# An antibody Fv against a Cytophagales nucleotidyl transferase domain

The surface covered by this antibody consisted of one helix, the loop and strand following it, and part of a second helix, with small and nonpolar side chains in the middle and charged ones around the rim. It belonged to a polymerase nucleotidyl transferase domain-containing protein from Cytophagales.

Target sequence: MEATINPAIEPIVREFKTALQAMYGDRLREVILYGSYARGDYDDESDIDLMVVLSDEKVNTIGEVWKMGDLTTGLLFDYGKVISVLPVAASRFTTSYMPVYQNARREGIML

Starting antibody: VH: QVQLVQSGAEVKKPGSSVKVSCKASGGNFRYSPFNWVRQAPGQGLEWMGGIFPYTQEANYAQKFQGRVTITADKSTSTAYMELSSLRSEDTAVYYCARLEPSDSSSYSYSEVWGQGTTVTVSS VL: QSVLTQPPSASGTPGQRVTISCSGSSSKIGSYSINWYQQLPGTAPKLLIYDNSKRPSGVPDRFSGSKSGTSASLAISGLQSEDEADYYCAASLGSLYSWVFGGGIKLTVL

Here is the predicted structure of the unmutated complex.
């Protein structure tokens, strides 16, 4: 939460969050930057890893990625950065022992 | 900052159409949802529909489905609402509302309303 | 078959606390974020409360919102004459560009 976001990606992640607030309304719980950009060990080829925490009891991951496709493609065209999106139910995010969720909870930056 | 200016009052005959504009200034238009709300004389607020300019996805209240078309023009930062097959019951003030979602950690937004456009439908 | 139902009117005297309600026709109101609007005569609505209980900048803290079960409430403490207005509850239906309004309630300050 106190970690600094790389200025080069900050407008990208802010626009992504802004669009998701409109698209998901009260279903959107958190947008979390994780992976190399959150740790600070990114390079020029690194994807921007974003976790999308939803209030839904169950999340159709493929369906939600599809819904975000125009947004992620548009940001790729605007900024030249690939966004890797991981939608997840809030309950699964808080309780799962899978490394991706543990790492996001430990080192992710809440947007 | 963020301001909305709507087009002027209109007097229309039954069976015609009206297209009301809502010009936005400030903020980031393509990520700002727009909603259209009308209010007949002495009546409550009635949501007609809304649009997300970035995707151009529009949602409509069932009552207006088939008669209302909502669009957004990113190049002019203007949202439009067109209502067809007008009836006397469509006499109302028509408002646009713009939501400016915040990129803060609080997931907040600000909300701005236009001044309203009076549409009178009479024979 | 309104999703949100409000009583048509309410009244109070200056200095009192008044609570106005908004109820859903189904249990789904518990999953919706509720907004509250104030409308003075001849003006556009003004957002008072969003996301059930949050106040936008510039809204006095004597306005508060809450939601419990199938009901949402707007409380106005220290009632003032300028609070005489129409009040609407509203919900966002899965996105910020899909809304529904309650029927509105006229608050009279005696």
């Amino acid at each position: 939460m106190e970690a600094t976001i790389n200025p080069a990606i900050e407008p990208i992640v802010r626009e992504f969050k802004t669009a998701l607030q409109a698209m998901y309304g009260d279903r959107l719980r958190e947008v979390i930057l994780y992976g190399s950009y959150a740790r600070g060990d990114y390079d020029d080829e690194s994807d921007i890893d974003l976790m999308v925490v939803l209030s839904d009891e169950k999340v159709n991951t493929i369906g939600e990625v599809w819904k975000m496709g125009d947004l992620t493609t548009g940001l790729l065209f605007d900024y030249g950065k690939v966004i890797s999106v991981l939608p997840v139910a809030a309950s699964r995010f808080t309780t799962s022992y899978m490394p991706v969720y543990q790492n996001a909870r430990r080192e992710g930056i809440m947007l | 900052q963020v301001q909305l200016v709507q087009s002027g009052a209109e007097v229309k005959k039954p069976g015609s159409s009206v297209k009301v504009s809502c010009k936005a200034s400030g903020g980031n238009f393509r990520y700002s949802p727009f909603n259209w709300v009308r209010q007949a004389p002495g009546q409550g607020l009635e949501w007609m529909g809304g649009i997300f300019p970035y995707t151009q996805e529009a949602n409509y209240a069932q009552k207006f489905q088939g008669r209302v078309t909502i669009t957004a023009d990113k190049s002019t930062s203007t949202a439009y609402m067109e209502l067809s097959s007008l009836r006397s019951e469509d006499t109302a003030v028509y408002y646009c509302a713009r939501l400016e979602p915040s990129d803060s950690s609080s997931y907040s937004y600000s909300e701005v309303w236009g001044q309203g456009t009076t549409v009178t439908v009479s024979s | 078959q309104s999703v949100l139902t409000q009583p048509p009117s309410a009244s109070g005297t200056p200095g009192q606390r008044v609570t106005i309600s908004c109820s859903g026709s189904s249990s789904k109101i518990g999953s919706y974020s509720i907004n509250w609007y104030q409308q003075l005569p001849g003006t556009a609505p003004k957002l008072l409360i969003y996301d059930n209980s949050k106040r936008p900048s510039g809204v006095p803290d004597r306005f508060s919102g809450s939601k419990s079960g199938t009901s949402a409430s707007l409380a106005i403490s220290g009632l003032q004459s300028e609070d005489e207005a129409d009040y609407y509850c509203a919900a966002s239906l899965g996105s910020l560009y899909s809304w529904v309004f309650g029927g509105g309630i006229k608050l009279t300050v005696l």

Antibody residues are marked HC (heavy chain) or LC (light chain) and numbered sequentially along each chain, not by an antibody scheme. Residues without a prefix are the target's. Each variant was made from, and compared with, the best design up to that point, called the parent. All structures and binding effects here were estimated by computation, and only experiments could confirm them.

## Tyrosines around the first helix

The change HC Y54→F was predicted to be severely damaging. In the parent, this CDR-H2 tyrosine rested against L71 on the second helix, whereas the variant could not be placed reliably on the target. Phenylalanine keeps the ring and lacks only the hydroxyl, which suggested that some polarity mattered here. The starting model showed no hydrogen bond from that hydroxyl to the target, however, so the contacts did not explain the size of the loss.

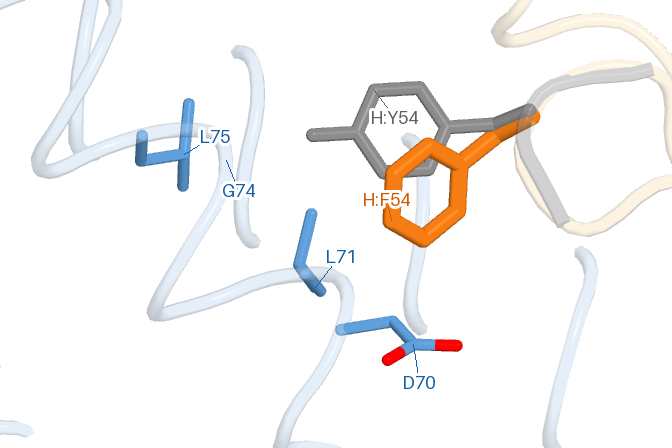
HC Y54→F beside D70, L71, G74 and L75, with the old side chain in gray, the new one in orange and target residues in blue. Throughout, dashed lines are the polar contacts of just the one model drawn; the description keeps to bonds found in a majority of the models.

In CDR-L3, LC Y97→R was also expected to do heavy damage. The tyrosine had only grazed A22 and M23, yet with arginine no dependable binding arrangement emerged. A flexible, charged side chain may have been a poor substitute for a ring beside these nonpolar residues.

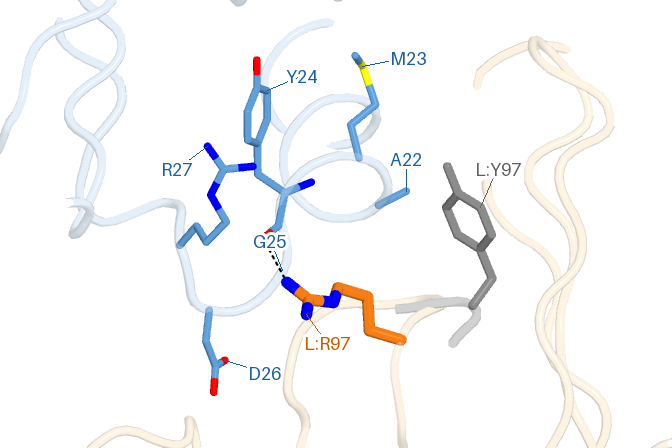
LC Y97→R with the target stretch from A22 to R27.

HC Y107→N, in CDR-H3, was predicted to be tolerated, with no gain, so the parent was retained. The tyrosine had lain across K17, Q21, L28, R29 and E30 and hydrogen-bonded to the backbones of V31 and L111. Asparagine merely brushed Q21. In addition, HC D103 lost its salt bridge to R14, and LC D51 came near the like-charged D26. The contacts did not reveal why all this cost so little, a reminder that a residue can touch much of the target without being essential.

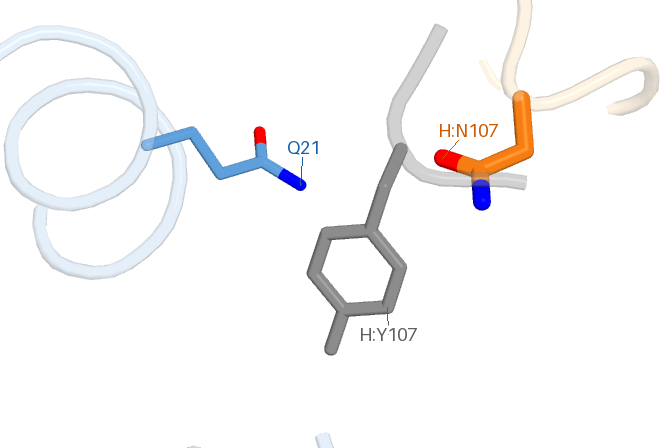
HC Y107→N next to Q21.

## Small polar residues in CDR-H2 and CDR-H3

The prediction for HC S105→D was strongly damaging. Serine had made only glancing contact with K17 and L111, and the aspartate variant had no trustworthy placement. A nearby lysine might seem to invite an acid, but a carboxylate is costly to strip of water unless its partners are well positioned. That cost, or a disturbed loop shape, could have been responsible.

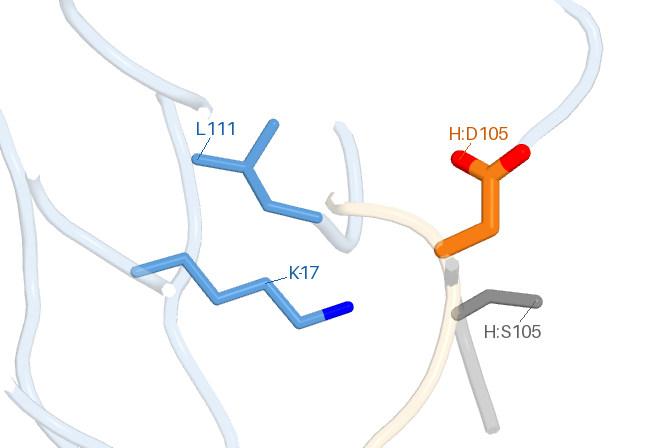
HC S105→D near K17 and L111.

HC T55→N was predicted to be advantageous, and this variant became the parent. Neither threonine nor asparagine made lasting contact with the target, and the salt bridge between HC D103 and R14 disappeared, so no new contact accounted for the gain. Asparagine adopts turn conformations more readily than the β-branched threonine and may have suited the shape of CDR-H2.

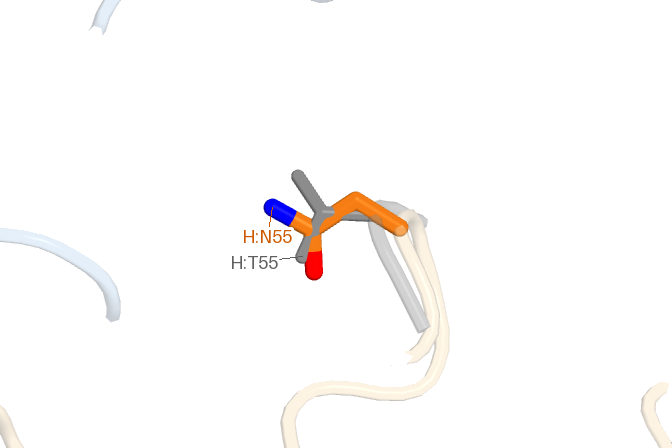
HC T55→N, with no target residue close enough to be drawn.

On that background, HC D103→S was computed to bring a further advantage and was carried forward too. The aspartate, by then without its salt bridge, had held R14 through a backbone hydrogen bond. Serine kept that bond and also packed against R14. A small neutral residue plausibly fitted better than a charge that no longer had a steady partner.

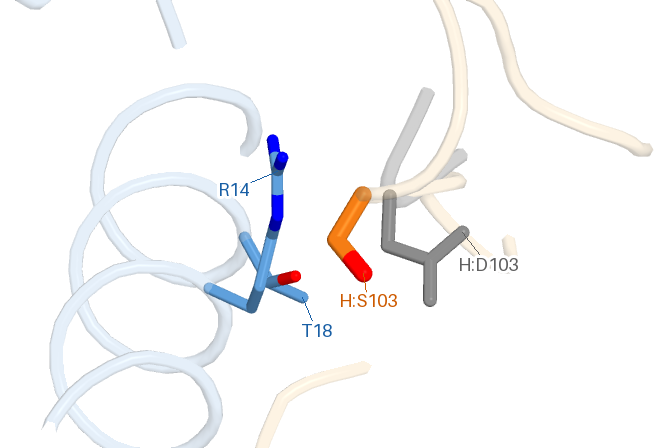
HC D103→S alongside R14 and T18.

## The light-chain side

LC P56→A was tolerated in the prediction, ranking level with the parent, and was not kept. Neither residue at this CDR-L2 position engaged the target, and the rigidity of proline appeared to be dispensable there.

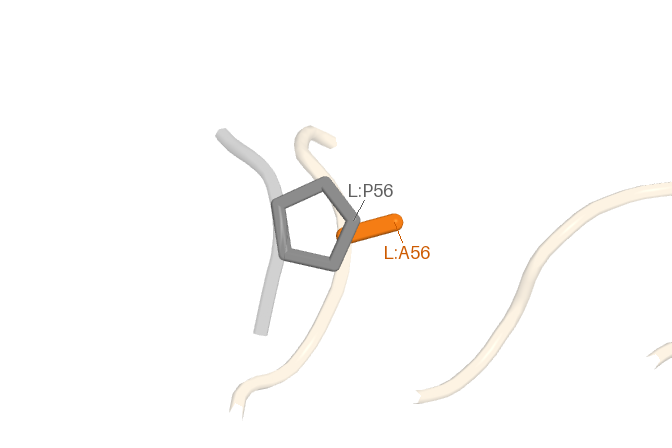
LC P56→A, with no target residue within drawing range.

The computed effect of LC S95→N was neutral, making it a tolerated change that was not adopted. Serine had skimmed A22, M23, Y24 and G25, while asparagine settled against M23. Meanwhile, HC S103 lost its backbone hydrogen bond to R14, and LC Y97 lost the packing on A22 that it had in this parent. The gain and the losses may have cancelled.

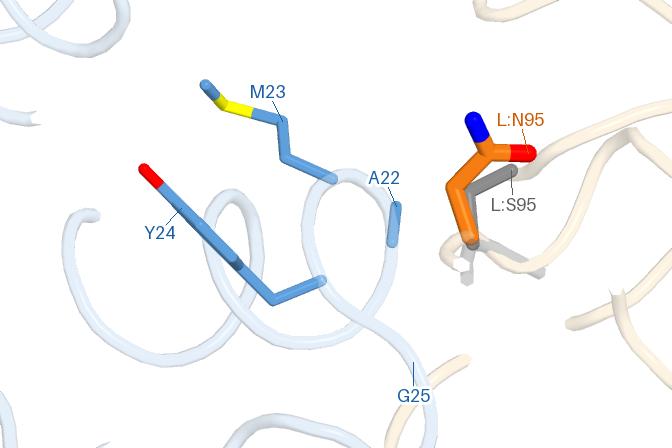
LC S95→N beside A22, M23, Y24 and G25.

Back in CDR-L2, LC S53→N was predicted to be tolerated without benefit, and the parent stood. The position had no stable target contact before or after, consistent with one small polar residue serving as well as another.

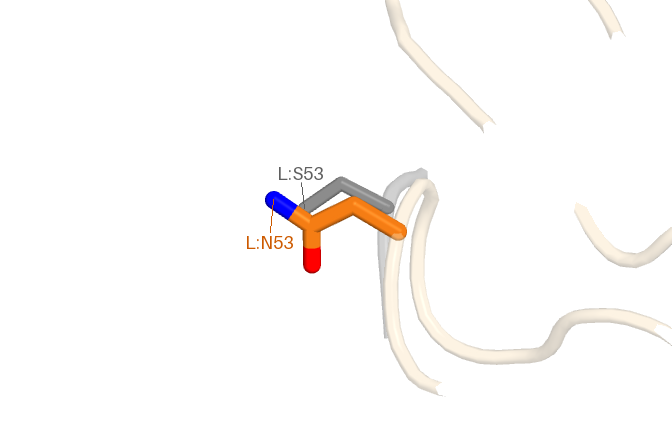
LC S53→N, with no target residue near enough to show.

For LC Y97→N, the modelling pointed to severe damage. The parent's ring packed against A22, and with asparagine the antibody had no reliable position on the target. Since this replacement was neutral, the charge of the arginine tried earlier could not be the whole explanation. Loss of the tyrosine itself seemed the likelier common cause.

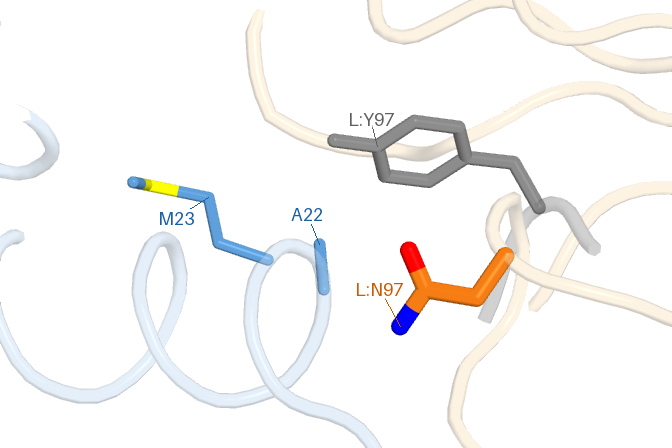
LC Y97→N near A22 and M23.

## The nonpolar patches at L71 and A22

HC Y54→H came out as tolerated in the calculations, roughly matching the parent without replacing it. In this parent, the tyrosine both leaned on L71 and hydrogen-bonded to the backbone of D70. Histidine kept only the L71 contact, so that particular bond appeared unnecessary. Taken with the phenylalanine result, this suggested a preference for a ring bearing a polar group.

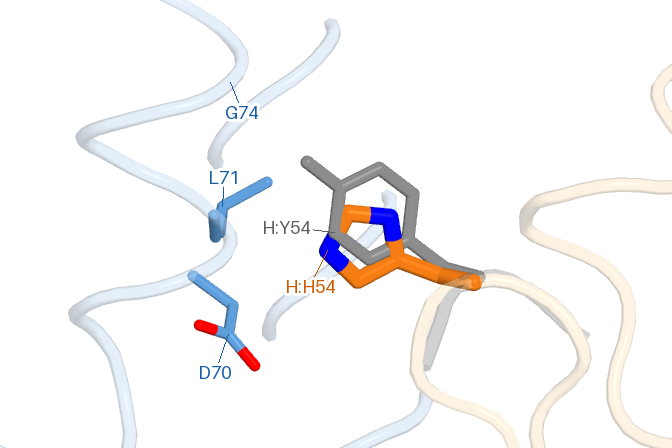
HC Y54→H with D70, L71 and G74.

LC L96→K was predicted to be highly damaging. Leucine had nestled against Q21, A22 and G25 at the end of the first helix, with a hydrogen bond joining its backbone to that of A22. The lysine variant gave no convincing complex. Lysine probably brought a charge into a close-fitting spot better suited to a hydrocarbon.

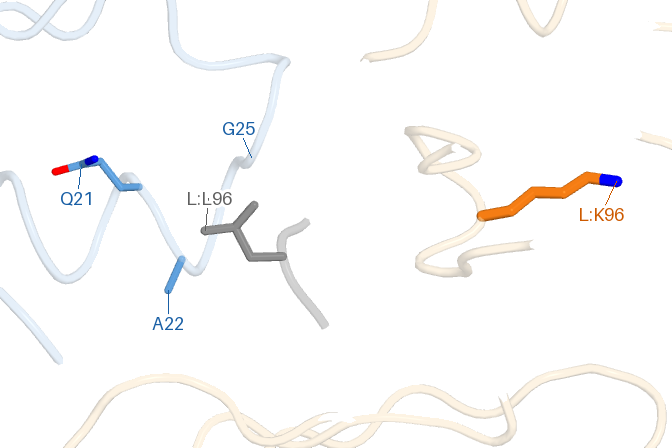
LC L96→K beside Q21, A22 and G25.

One position along, LC Y97→L was likewise computed to be very damaging. Tyrosine had packed on A22, whereas the leucine variant could not be positioned with confidence. Charged, polar and aliphatic replacements had now all fared badly, so hydrophobicity alone was evidently insufficient. Given its modest target contact, the tyrosine may also have supported the surrounding antibody loops.

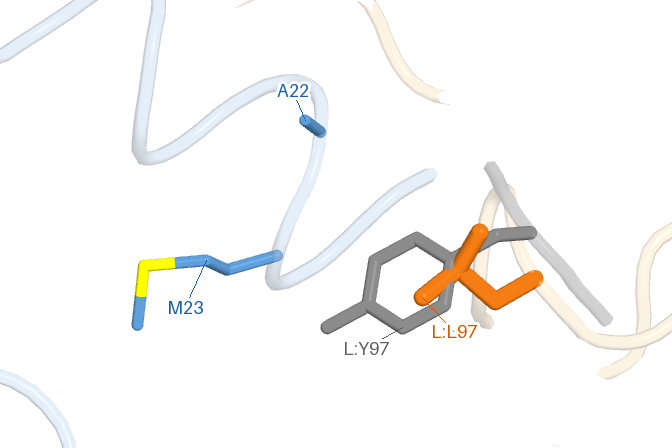
LC Y97→L next to A22 and M23.

## Along the first helix and its acidic rim

A strongly damaging effect was predicted for HC P101→G. Proline had sat against T18 and Q21, while glycine made no persistent contact. The losses spread along CDR-H3: HC S103 gave up its backbone hydrogen bond to R14, and HC Y107 its packing on L28 and E30. Proline restricts the backbone and glycine frees it, so the change probably loosened the loop as well as removing a packing surface.

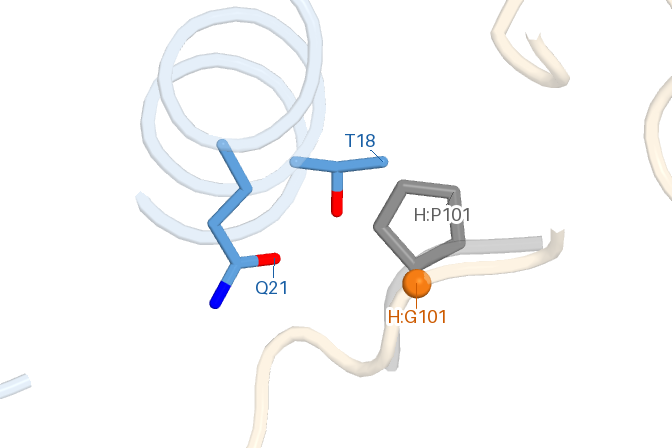
HC P101→G with T18 and Q21.

HC R30→T, in CDR-H1, was expected to be damaging, though less drastically. Arginine had formed salt bridges with E15 and D78, linking the two helices. Threonine, short and uncharged, had no steady hold on either, and the lost charge pairing was the likely reason for the decline.

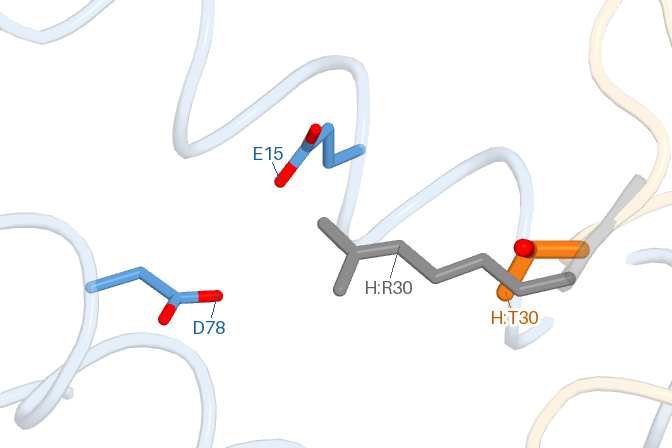
HC R30→T near E15 and D78.

With HC S108→H, the predicted standing was essentially unchanged, so the change was tolerated but not retained. Serine's backbone hydrogen bond to Q21 vanished, and histidine found no stable contact. Elsewhere, HC Y109 gained a hydrogen bond to the T18 backbone, LC S33 gained one to D26, and LC Y97 packed on M23. Against that, HC P101 lost its packing on Q21, HC S103 its bond to R14, and HC Y107 its packing on L28. The interface seemed to have traded one set of contacts for another of similar worth.

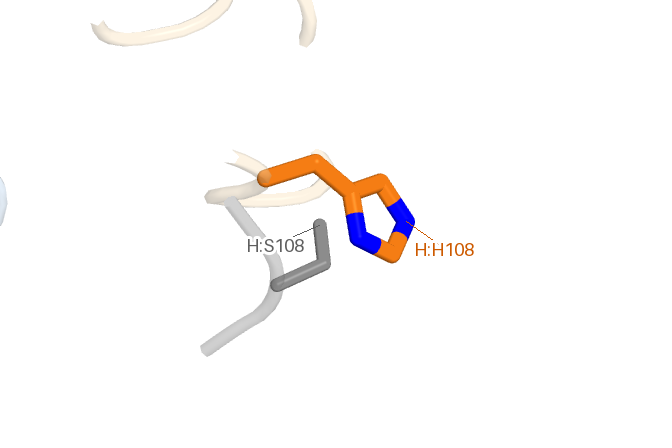
HC S108→H, with no target residue close enough to appear.

LC L96→P was predicted to be damaging. Leucine's contacts with Q21, A22 and G25 gave way to proline's with M23, Y24 and G25, and the backbone bond to A22 was lost, possibly because proline lacks an amide hydrogen and constrains the loop. HC Y31 gained packing on L71 and HC P101 on A22, but these apparently did not compensate. HC F52 came off A19, the backbone bonds from HC S103 to R14 and LC S33 to D26 broke, and LC D51 approached the similarly negative D26.

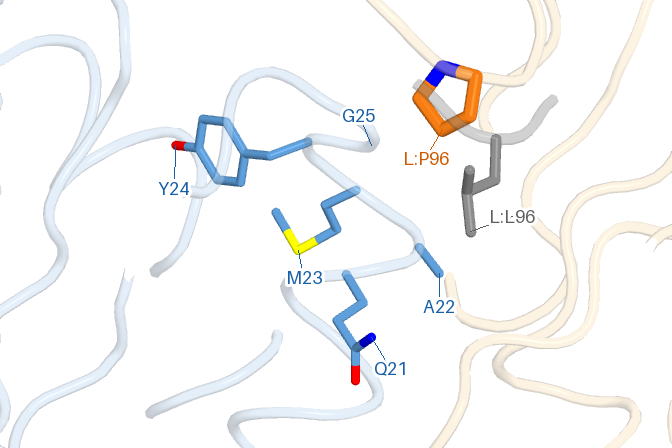
LC L96→P with the target stretch from Q21 to G25.

## The interface as a whole

The best design carried HC T55→N and HC D103→S. It was predicted to be far better than the starting antibody, and its interface was modelled with confidence.

Final antibody: VH: QVQLVQSGAEVKKPGSSVKVSCKASGGNFRYSPFNWVRQAPGQGLEWMGGIFPYNQEANYAQKFQGRVTITADKSTSTAYMELSSLRSEDTAVYYCARLEPSSSSSYSYSEVWGQGTTVTVSS VL: QSVLTQPPSASGTPGQRVTISCSGSSSKIGSYSINWYQQLPGTAPKLLIYDNSKRPSGVPDRFSGSKSGTSASLAISGLQSEDEADYYCAASLGSLYSWVFGGGIKLTVL

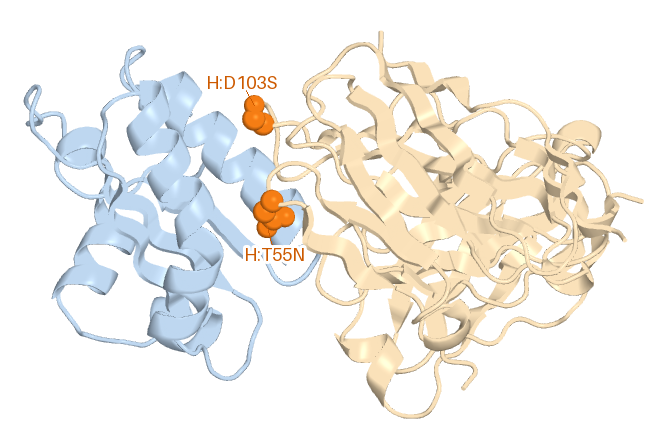
The final complex, with the target in pale blue, the antibody in pale orange, and the side chains of HC N55 and HC S103 as orange spheres.

The predictions favored a binder that covered the first helix, from T18 to the loop at G25, with closely fitting, uncharged side chains: proline at HC 101, leucine at LC 96 and tyrosine at LC 97. HC Y31, HC P33 and HC F52 also lay on this helix but were never varied. Toward the second helix, the models favored a long positive side chain at HC 30 to reach E15 and D78, and a polar ring, tyrosine or histidine, at HC 54 against L71.

The computed gains came from a small neutral serine at HC 103 beside R14 and from asparagine at HC 55, which had no steady target contact. HC 107, HC 108, LC 53, LC 56 and LC 95 each accepted the one replacement tried, without benefit. The predictions argued against lysine or proline at LC 96, aspartate at HC 105, glycine at HC 101 and phenylalanine at HC 54, and against giving up either HC R30 or LC Y97.